Side-chain substitutions in a minibinder against an FMN-dependent NADH:quinone oxidoreductase

A protein surface that mixes charged and nonpolar groups sets a binder two competing tasks. Covering hydrocarbon is generally rewarded, but covering a neighboring charge strips away water whose hydrogen bonds must then be replaced. The site considered here, on an FMN-dependent NADH:quinone oxidoreductase, posed this problem: acidic, basic, aliphatic and aromatic side chains lay close together on a surface assembled from helices, strands and loops.

The target had the sequence: MTRLLHIDSSARPHASDRAAHGSHSRRLSARFVRRWRERHPDDPIVQRDVGVAPPTPVSGRWIHAAFTPLAQREDWMHEVLAESDALIDELIAADLIVIGVPMYNFGVPAPLKAWIDNVVRVGRTFGFDRSREGEPYWPMLADAGKRLVLLSSRGDYGYGKGERLESINHVEPSVLTPMRYLGITDAHGAAIEYDEFGGDDLRRSIESAEAQVDALVERLSRQGETRKAA

The starting minibinder, 81 residues long, had the sequence: KSFLKRLAEVAAKAKSPEEAEDLMVEFMFKLFPKDPQALGSFMVMAHKNFGVPFEESEAAFNNAKTVEEWRQFLKDKGIVS

In silico complex, binder last:
């Protein structure tokens, strides 16, 4: 049984195959989840829509509370961390994390950044000890077997590895770097590009991305079977 | 090598399920003071698979003075027999 956490972050609340001004990233993530449900009807799916319900951005009070040792926390510190705890609990419970993430100004939407900041948490998802010379940080999720799928959309094109705009693409790196820091290293993705161009370029990009989503569902399903058998 | 792989290797040396548990419990008790990443991995697994809050796992480990006290915590939480 694979526990799937489905995160969407687009400010557009509807998928592009459902509405005229819809989100391509929601289209891809909804397709992944639909195919997964068809293949694995009993697998739990938790939905976390940060585009519709943005997490509270990290504040100075949050930072003070998060870096206070648990035994020393006052009641207000527990209260200010409660949302972060709930998001972390969802992440810890998940085996497969699927994130719909449009490119907004070369990066991730602000609500997804708020989610990232809320789940990167000392003593819950990474460890820190100032007295440890050389390696004061360590991941806490490295042994959890978590897999990550990033499903993105962009107005322009050529943001992939080795392509003309790779060096200014901060979408996948902004998610992958913090996730690797926590120990989540098994990552996959697909993207719709050419949204500014429309026409045949966009249509072919959508078709290609959807084919990649379908292939990912099949491949990740087979890897799950192999991991269980081994 | 990850904590879970090392734990599985320790268990594989046992001749019975009971011996495997004993070896794993002893391994954890000796390892965790030296390896905070392994303790962190245990705390995540205990929370995910057994519903044990992080603070309970950390307190139990910090307070256990003997392997038997550590084993009793694990037994009380259903992690071992």
């Amino acid at each position: 049984m694979t526990r799937l956490l489905h995160i969407d972050s687009s400010a557009r609340p509807h998928a592009s195959d459902r509405a005229a001004h819809g989100s391509h990233s929601r289209r891809l993530s909804a397709r992944f989840v639909r195919r997964w449900r068809e293949r694995h009807p009993d697998d739990p799916i938790v939905q976390r829509d940060v585009g519709v319900a943005p997490p509270t951005p990290v504040s100075g009070r949050w930072i003070h509370a998060a870096f206070t040792p648990l035994a020393q926390r006052e009641d207000w510190m527990h209260e200010v961390l409660a949302e972060s705890d709930a998001l972390i609990d969802e992440l810890i419970a998940a085996d497969l994390i699927v994130i719909g993430v449009p490119m907004y100004n070369f990066g991730v939407p602000a609500p997804l950044k708020a989610w990232i900041d809320n789940v990167v948490r000392v003593g819950r998802t990474f460890g820190f000890d100032r007295s440890r010379e050389g390696e004061p940080y360590w991941p806490m999720l490295a042994d959890a077997g978590k897999r990550l799928v990033l499903l993105s959309s962009r107005g322009d094109y050529g943001y992939g590895k080795g392509e003309r705009l790779e060096s200014i693409n901060h979408v996948e790196p902004s998610v992958l770097t913090p996730m690797r820091y926590l120990g989540i290293t098994d990552a996959h993705g697909a993207a719709i590009e050419y949204d500014e161009f429309g026409g045949d370029d966009l249509r072919r990009s959508i078709e290609s991305a959807e084919a990649q989503v379908d292939a990912l569902v099949e491949r990740l399903s087979r890897q799950g079977e192999t991991r269980k058998a081994a | 090598k990850s904590f879970l792989k090392r734990l599985a290797e320790v268990a594989a040396k046992a001749k019975s399920p009971e011996e495997a548990e004993d070896l794993m419990v002893e391994f954890m008790f000796k390892l965790f003071p030296k390896d905070p990443q392994a303790l962190g991995s245990f705390m995540v697994m205990a929370h995910k698979n057994f519903g044990v809050p992080f603070e309970e796992s950390e307190a139990a480990f910090n307070n256990a003075k003997t392997v038997e006290e550590w084993r009793q915590f694990l037994k009380d939480k259903g992690i071992v027999s």

All structures, and the direction of every change in binding, were predicted by computation, and none was verified experimentally. Each mutant was compared with the parent sequence, meaning the best design up to that point.

In the starting model, the binder's third helix supplied most of the interface. Its P36 and Q37 rested against target W138, S41 hydrogen-bonded to target D143, V44 lay on target M140 and L141, and K48 paired with target D95. Near the binder's amino terminus, S2 and L4 also met target D143. From the fourth helix, F54 reached target I92, R124 and M140, and E55 reached target L70.

The first mutant, S16T, was computed to be neutral. Position 16 lay in a binder loop, and neither serine nor threonine made lasting contact with the target. The added methyl group apparently had nothing to act on, and S16 was retained.

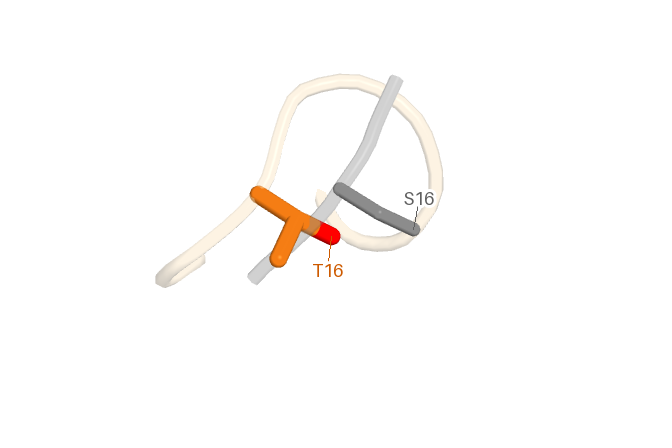
The S16T substitution, with the old side chain in gray and the new one in orange; target residues, blue in the close-ups, are too distant to appear here. Each close-up shows one of several predicted models, with close polar atoms joined by dashes; the discussion ignores those that don't recur across predictions.

K48E, in the third helix, was strongly disfavored by the calculation. The lysine had laid its methylene chain against target I92 and A93 and formed a salt bridge with D95, although it also sat near the positive charges of target R3 and K146. Glutamate might have suited those two neighbors, but the mutant could not be placed on the target with confidence. A likely reading was that replacing the salt bridge with a repulsion from D95 cost more than the basic residues could repay. The parent sequence kept K48.

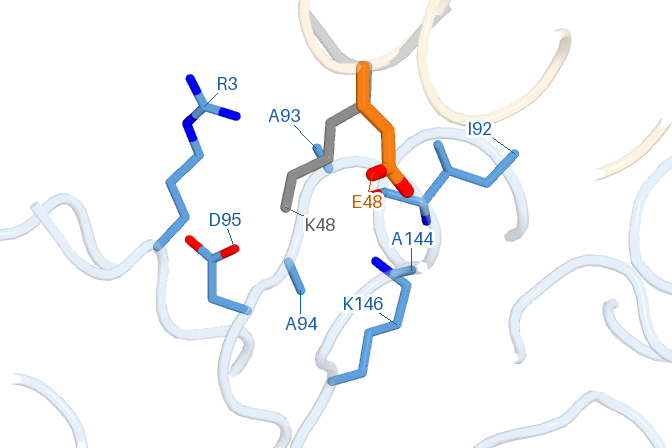
K48E superimposed on the parent's pose, with target R3, I92, A93, D95 and K146 among the residues drawn.

H47Q, one residue earlier in the same helix, was computed to be highly favorable. Histidine had only grazed target D89, I92 and R124, whereas glutamine hydrogen-bonded to both D89 and R124 and settled against I92. A side-chain amide can donate a hydrogen bond to a carboxylate while accepting another from a guanidinium group, and this double role probably accounted for the gain. Binder K48 also ceased to lie close to target K146, which may have eased a repulsion. The mutant became the parent sequence.

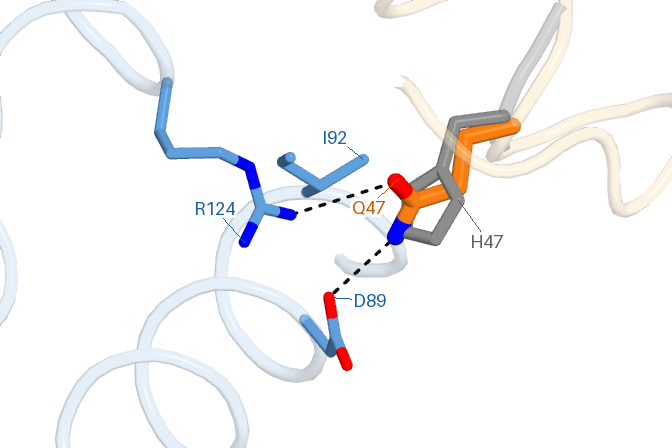
H47Q beside target D89, I92 and R124.

The calculation was indifferent to S2Y. In the binder's amino-terminal loop, serine had formed a hydrogen bond with target D143, and tyrosine instead leaned on A142 and D143. One modest interaction seemed to have been traded for another of similar worth, and the substitution was not carried forward.

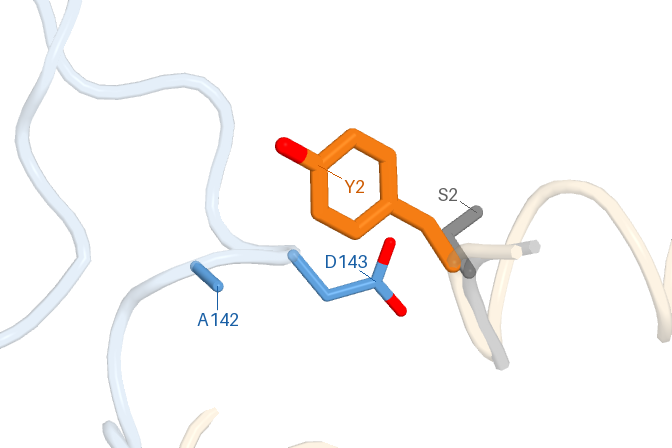
S2Y with target A142 and D143.

K48M was computed to be very unfavorable. In the parent, K48 retained its salt bridge to target D95 and its contact with I92 and A93, and its backbone was hydrogen-bonded to target R3. Methionine offered a similarly flexible chain without a charge to repel R3, yet no reliable binding mode emerged. Nonpolar contact alone thus appeared insufficient, which pointed to the ammonium group and its pairing with D95. Lysine stayed.

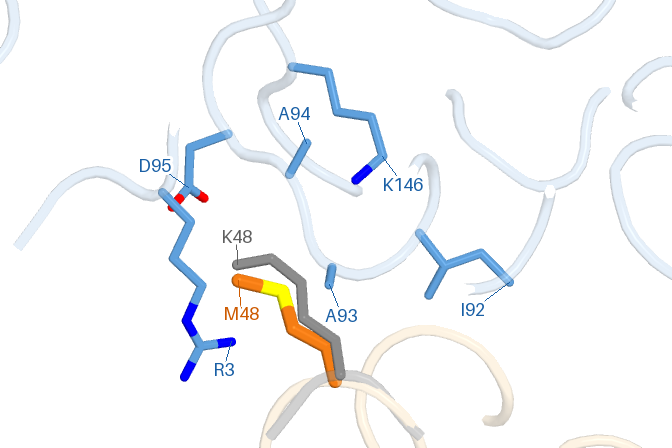
K48M overlaid on the parent's pose, near target R3, I92, A93, A94, D95 and K146.

The calculation also heavily disfavored K48W. Tryptophan had ample surface to offer target I92 and A93, but the position of this mutant on the target was uncertain, so no new contacts could be assigned. Loss of the salt bridge was again a plausible cause, perhaps compounded by a rigid ring standing where a slender chain had been. The parent sequence was unchanged.

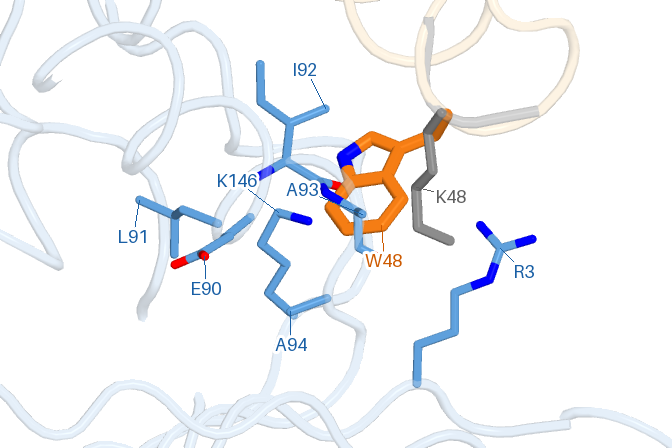
K48W placed in the parent's pose, with target residues including R3, E90, I92, A93 and K146.

F3N, in the binder's first helix, was computed to be unfavorable and was set aside. Phenylalanine had made only glancing contact with target D143, and asparagine made none that persisted. So small a difference did not explain the result. The ring may have helped to organize the binder's own amino terminus, and asparagine is a comparatively poor helix former, but both explanations were conjectural.

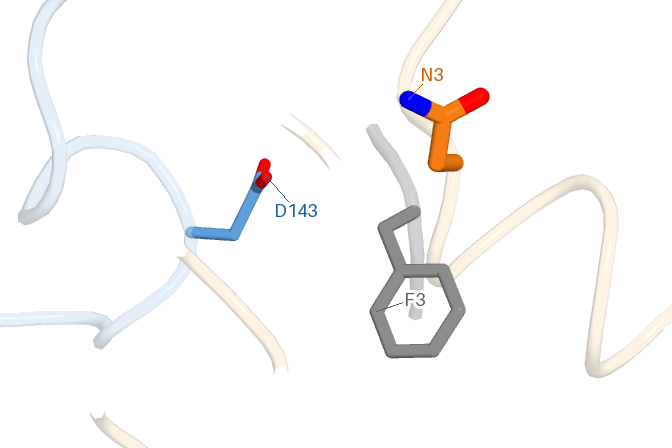
F3N and target D143.

P36L was disfavored by the calculation. Proline, early in the third helix, had fitted against target R132 and W138. Leucine kept the contact with W138 but exchanged R132 for D129. The compact proline ring may have matched this surface better, or its restricted backbone may have helped to define the start of the helix. P36 remained in the parent sequence.

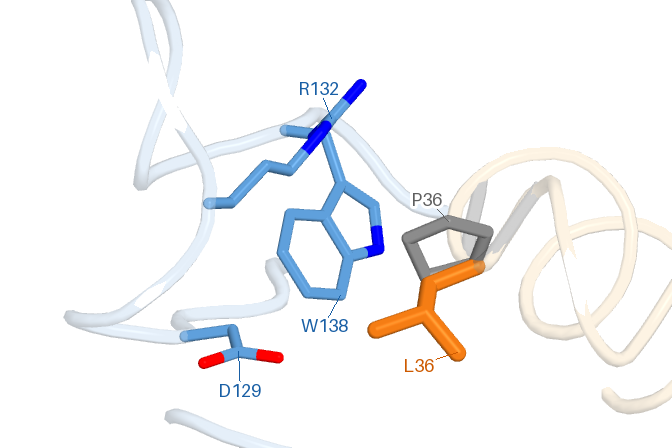
P36L with target D129, R132 and W138.

For G40Y, a turn farther along that helix, the computed effect was strongly unfavorable. Glycine had scarcely reached target M140, while tyrosine lay against both W138 and M140, and binder Q37 gained a hydrogen bond to target R132. However, binder P36 lost its contacts with target R132 and W138, and Q37 lost its contact with target P139. The ring seemed to act as a wedge, making contacts of its own while displacing the beginning of the helix. It was not adopted.

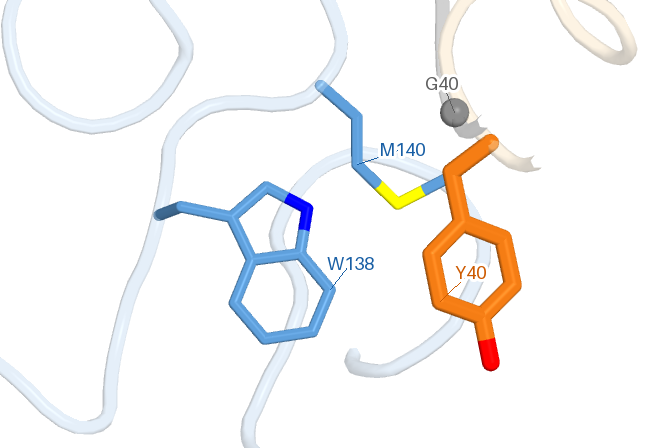
G40Y next to target W138 and M140.

G40M was disfavored as well, though less severely. Methionine likewise rested on target W138 and M140, and the same contacts of binder P36 and Q37 disappeared. A flexible chain was presumably easier to accommodate than an aromatic ring. Together the two mutants suggested that glycine, which was kept, allowed a close approach of the helix precisely because it had no side chain.

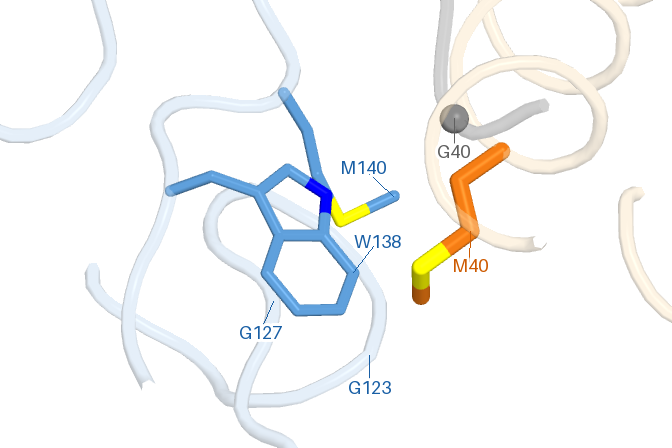
G40M among target G123, G127, W138 and M140.

K34E made no appreciable difference in the calculation. Neither lysine nor glutamate at this position in the second helix engaged the target steadily. Elsewhere, the backbone of binder P36 gained a hydrogen bond to target W138, and binder L4 lost contact with target D143. These shifts were either minor or offsetting, and the parent sequence stood.

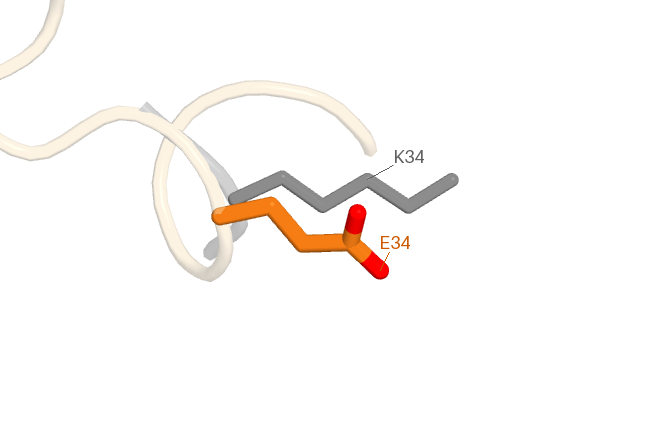
K34E, with no target residue near enough to be drawn.

Q47W was computed to be highly unfavorable. Glutamine had linked target D89 and R124 while touching I92, and with tryptophan in its place the complex could not be modelled convincingly. An indole can donate a hydrogen bond but has no counterpart to the amide oxygen, so it probably could not satisfy both charged partners. Its bulk may have added to the difficulty. Q47 was retained.

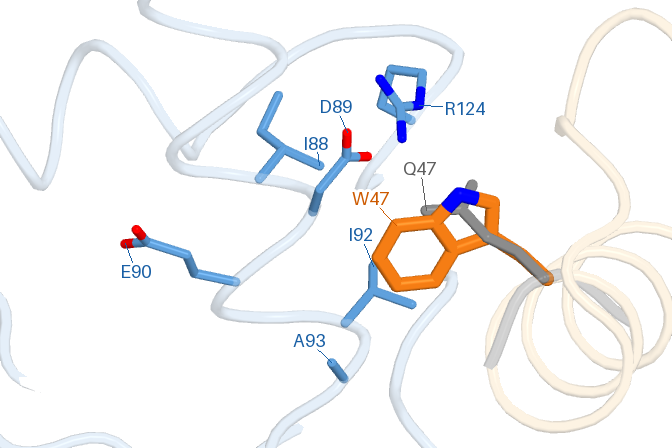
Q47W superimposed on the parent's pose, with target I88, D89, E90, I92, A93 and R124.

K34R left the computed ranking essentially where it was. Arginine, like the lysine it replaced, found no stable partner on the target, and it was not kept. Since both reversing and preserving the charge were neutral, binder position 34 appeared to contribute little to recognition.

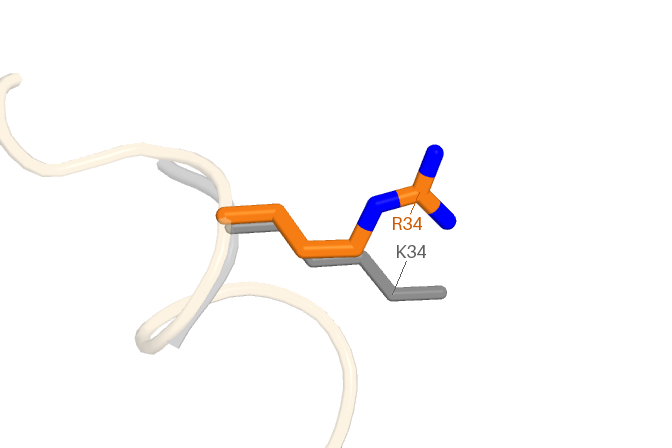
K34R, shown without target residues because none lies close by.

F54Q, in the fourth helix, was favored by the calculation. Phenylalanine had covered parts of target I92, R124 and M140. Glutamine gave up the contacts with I92 and M140 but stayed against R124 and hydrogen-bonded to both its side chain and its backbone. Meanwhile, binder M43 came into contact with target M140. Satisfying the polar groups of the arginine was apparently worth more than covering it with a ring, and M43 may have replaced some of the lost nonpolar contact. F54Q joined H47Q in the parent sequence.

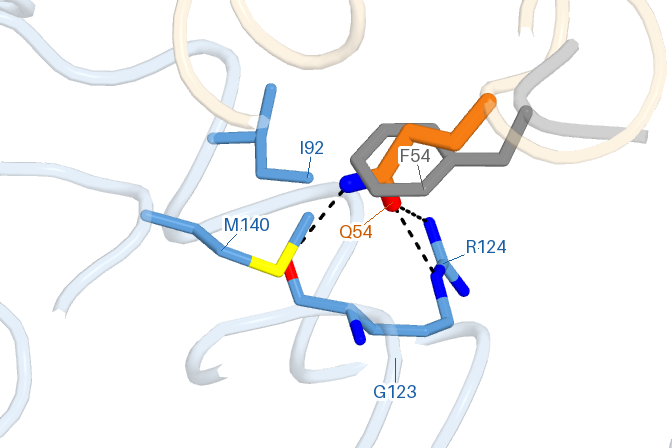
F54Q with target I92, G123, R124 and M140.

In this new parent, Q47M was strongly disfavored by the calculation. Methionine resembles glutamine in length and could in principle have rested on target I92, but it lacked the amide that had bonded to D89 and R124, and no dependable arrangement of the complex was obtained. Because a side chain of similar size fared as poorly as tryptophan, hydrogen bonding seemed to be the main requirement here. Glutamine was kept.

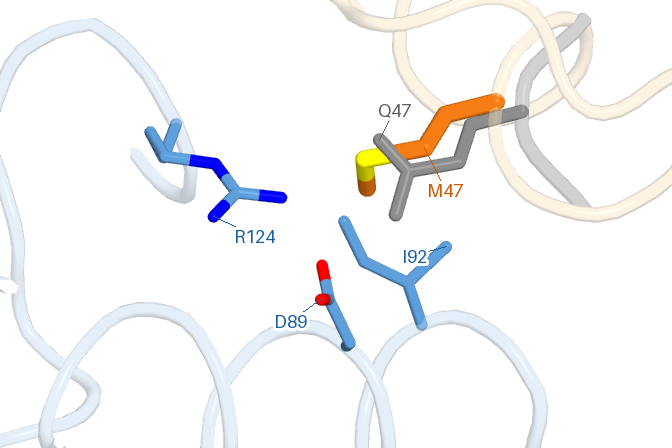
Q47M overlaid on the parent's pose beside target D89, I92 and R124.

K48Y was computed to be very unfavorable and was not adopted. The mutant had no well-defined position on the target. A tyrosine hydroxyl can donate a hydrogen bond to a carboxylate, but it could not reproduce the charge pairing between lysine and target D95. Acidic, aliphatic and aromatic replacements all carried large predicted penalties, and the simplest common explanation was the loss of that salt bridge.

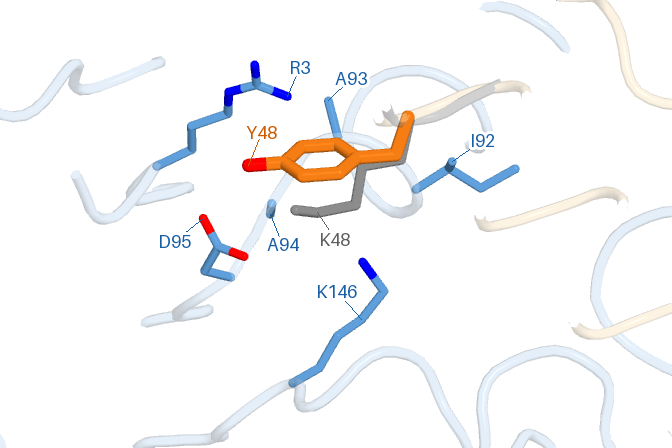
K48Y placed in the parent's pose, with target R3, I92, A93, A94, D95 and K146.

The best design of the series was the double mutant H47Q/F54Q. The calculation strongly favored it over the starting design, and its interface was predicted with confidence.

Its sequence was: KSFLKRLAEVAAKAKSPEEAEDLMVEFMFKLFPKDPQALGSFMVMAQKNFGVPQEESEAAFNNAKTVEEWRQFLKDKGIVS

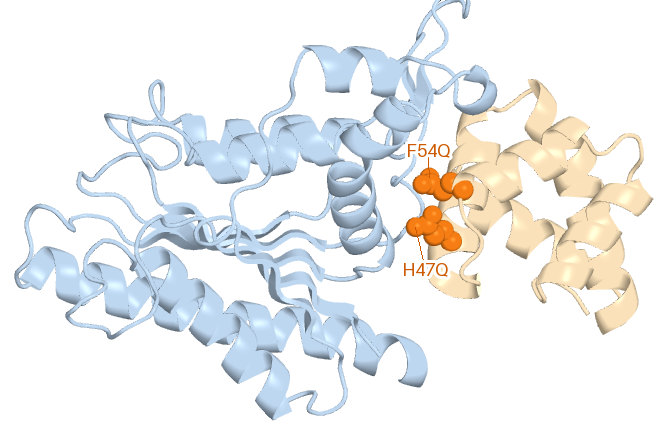
The whole final complex, with the target in pale blue, the binder in pale orange and the side chains introduced by H47Q/F54Q as orange spheres.

Taken together, the predictions favored a binder whose third helix lay close to the target and met its charged groups with complementary side chains. Two central requirements were glutamine at binder position 47, bridging target D89 and R124, and lysine at 48, lying across target I92 and A93 and pairing with D95. Glutamine was also preferred to phenylalanine at 54, where it engaged target R124. Toward the start of the third helix, the calculation favored proline at 36, against target R132 and W138, and glycine at 40. Phenylalanine was preferred to asparagine at position 3, whose backbone hydrogen-bonded to target D143 in the final model. Binder L4, Q37, S41, M43, V44 and E55 completed the modelled interface, but their preferences were not tested.

The predictions argued against removing the positive charge at 48, replacing the amide at 47 with a hydrophobic side chain, or adding bulk at 40, even where that bulk made new contacts. The substitutions tried at 2, 16 and 34 were tolerated without benefit. On this mixed surface, predicted binding improved when well-placed amides gave the target's charged residues hydrogen-bond partners.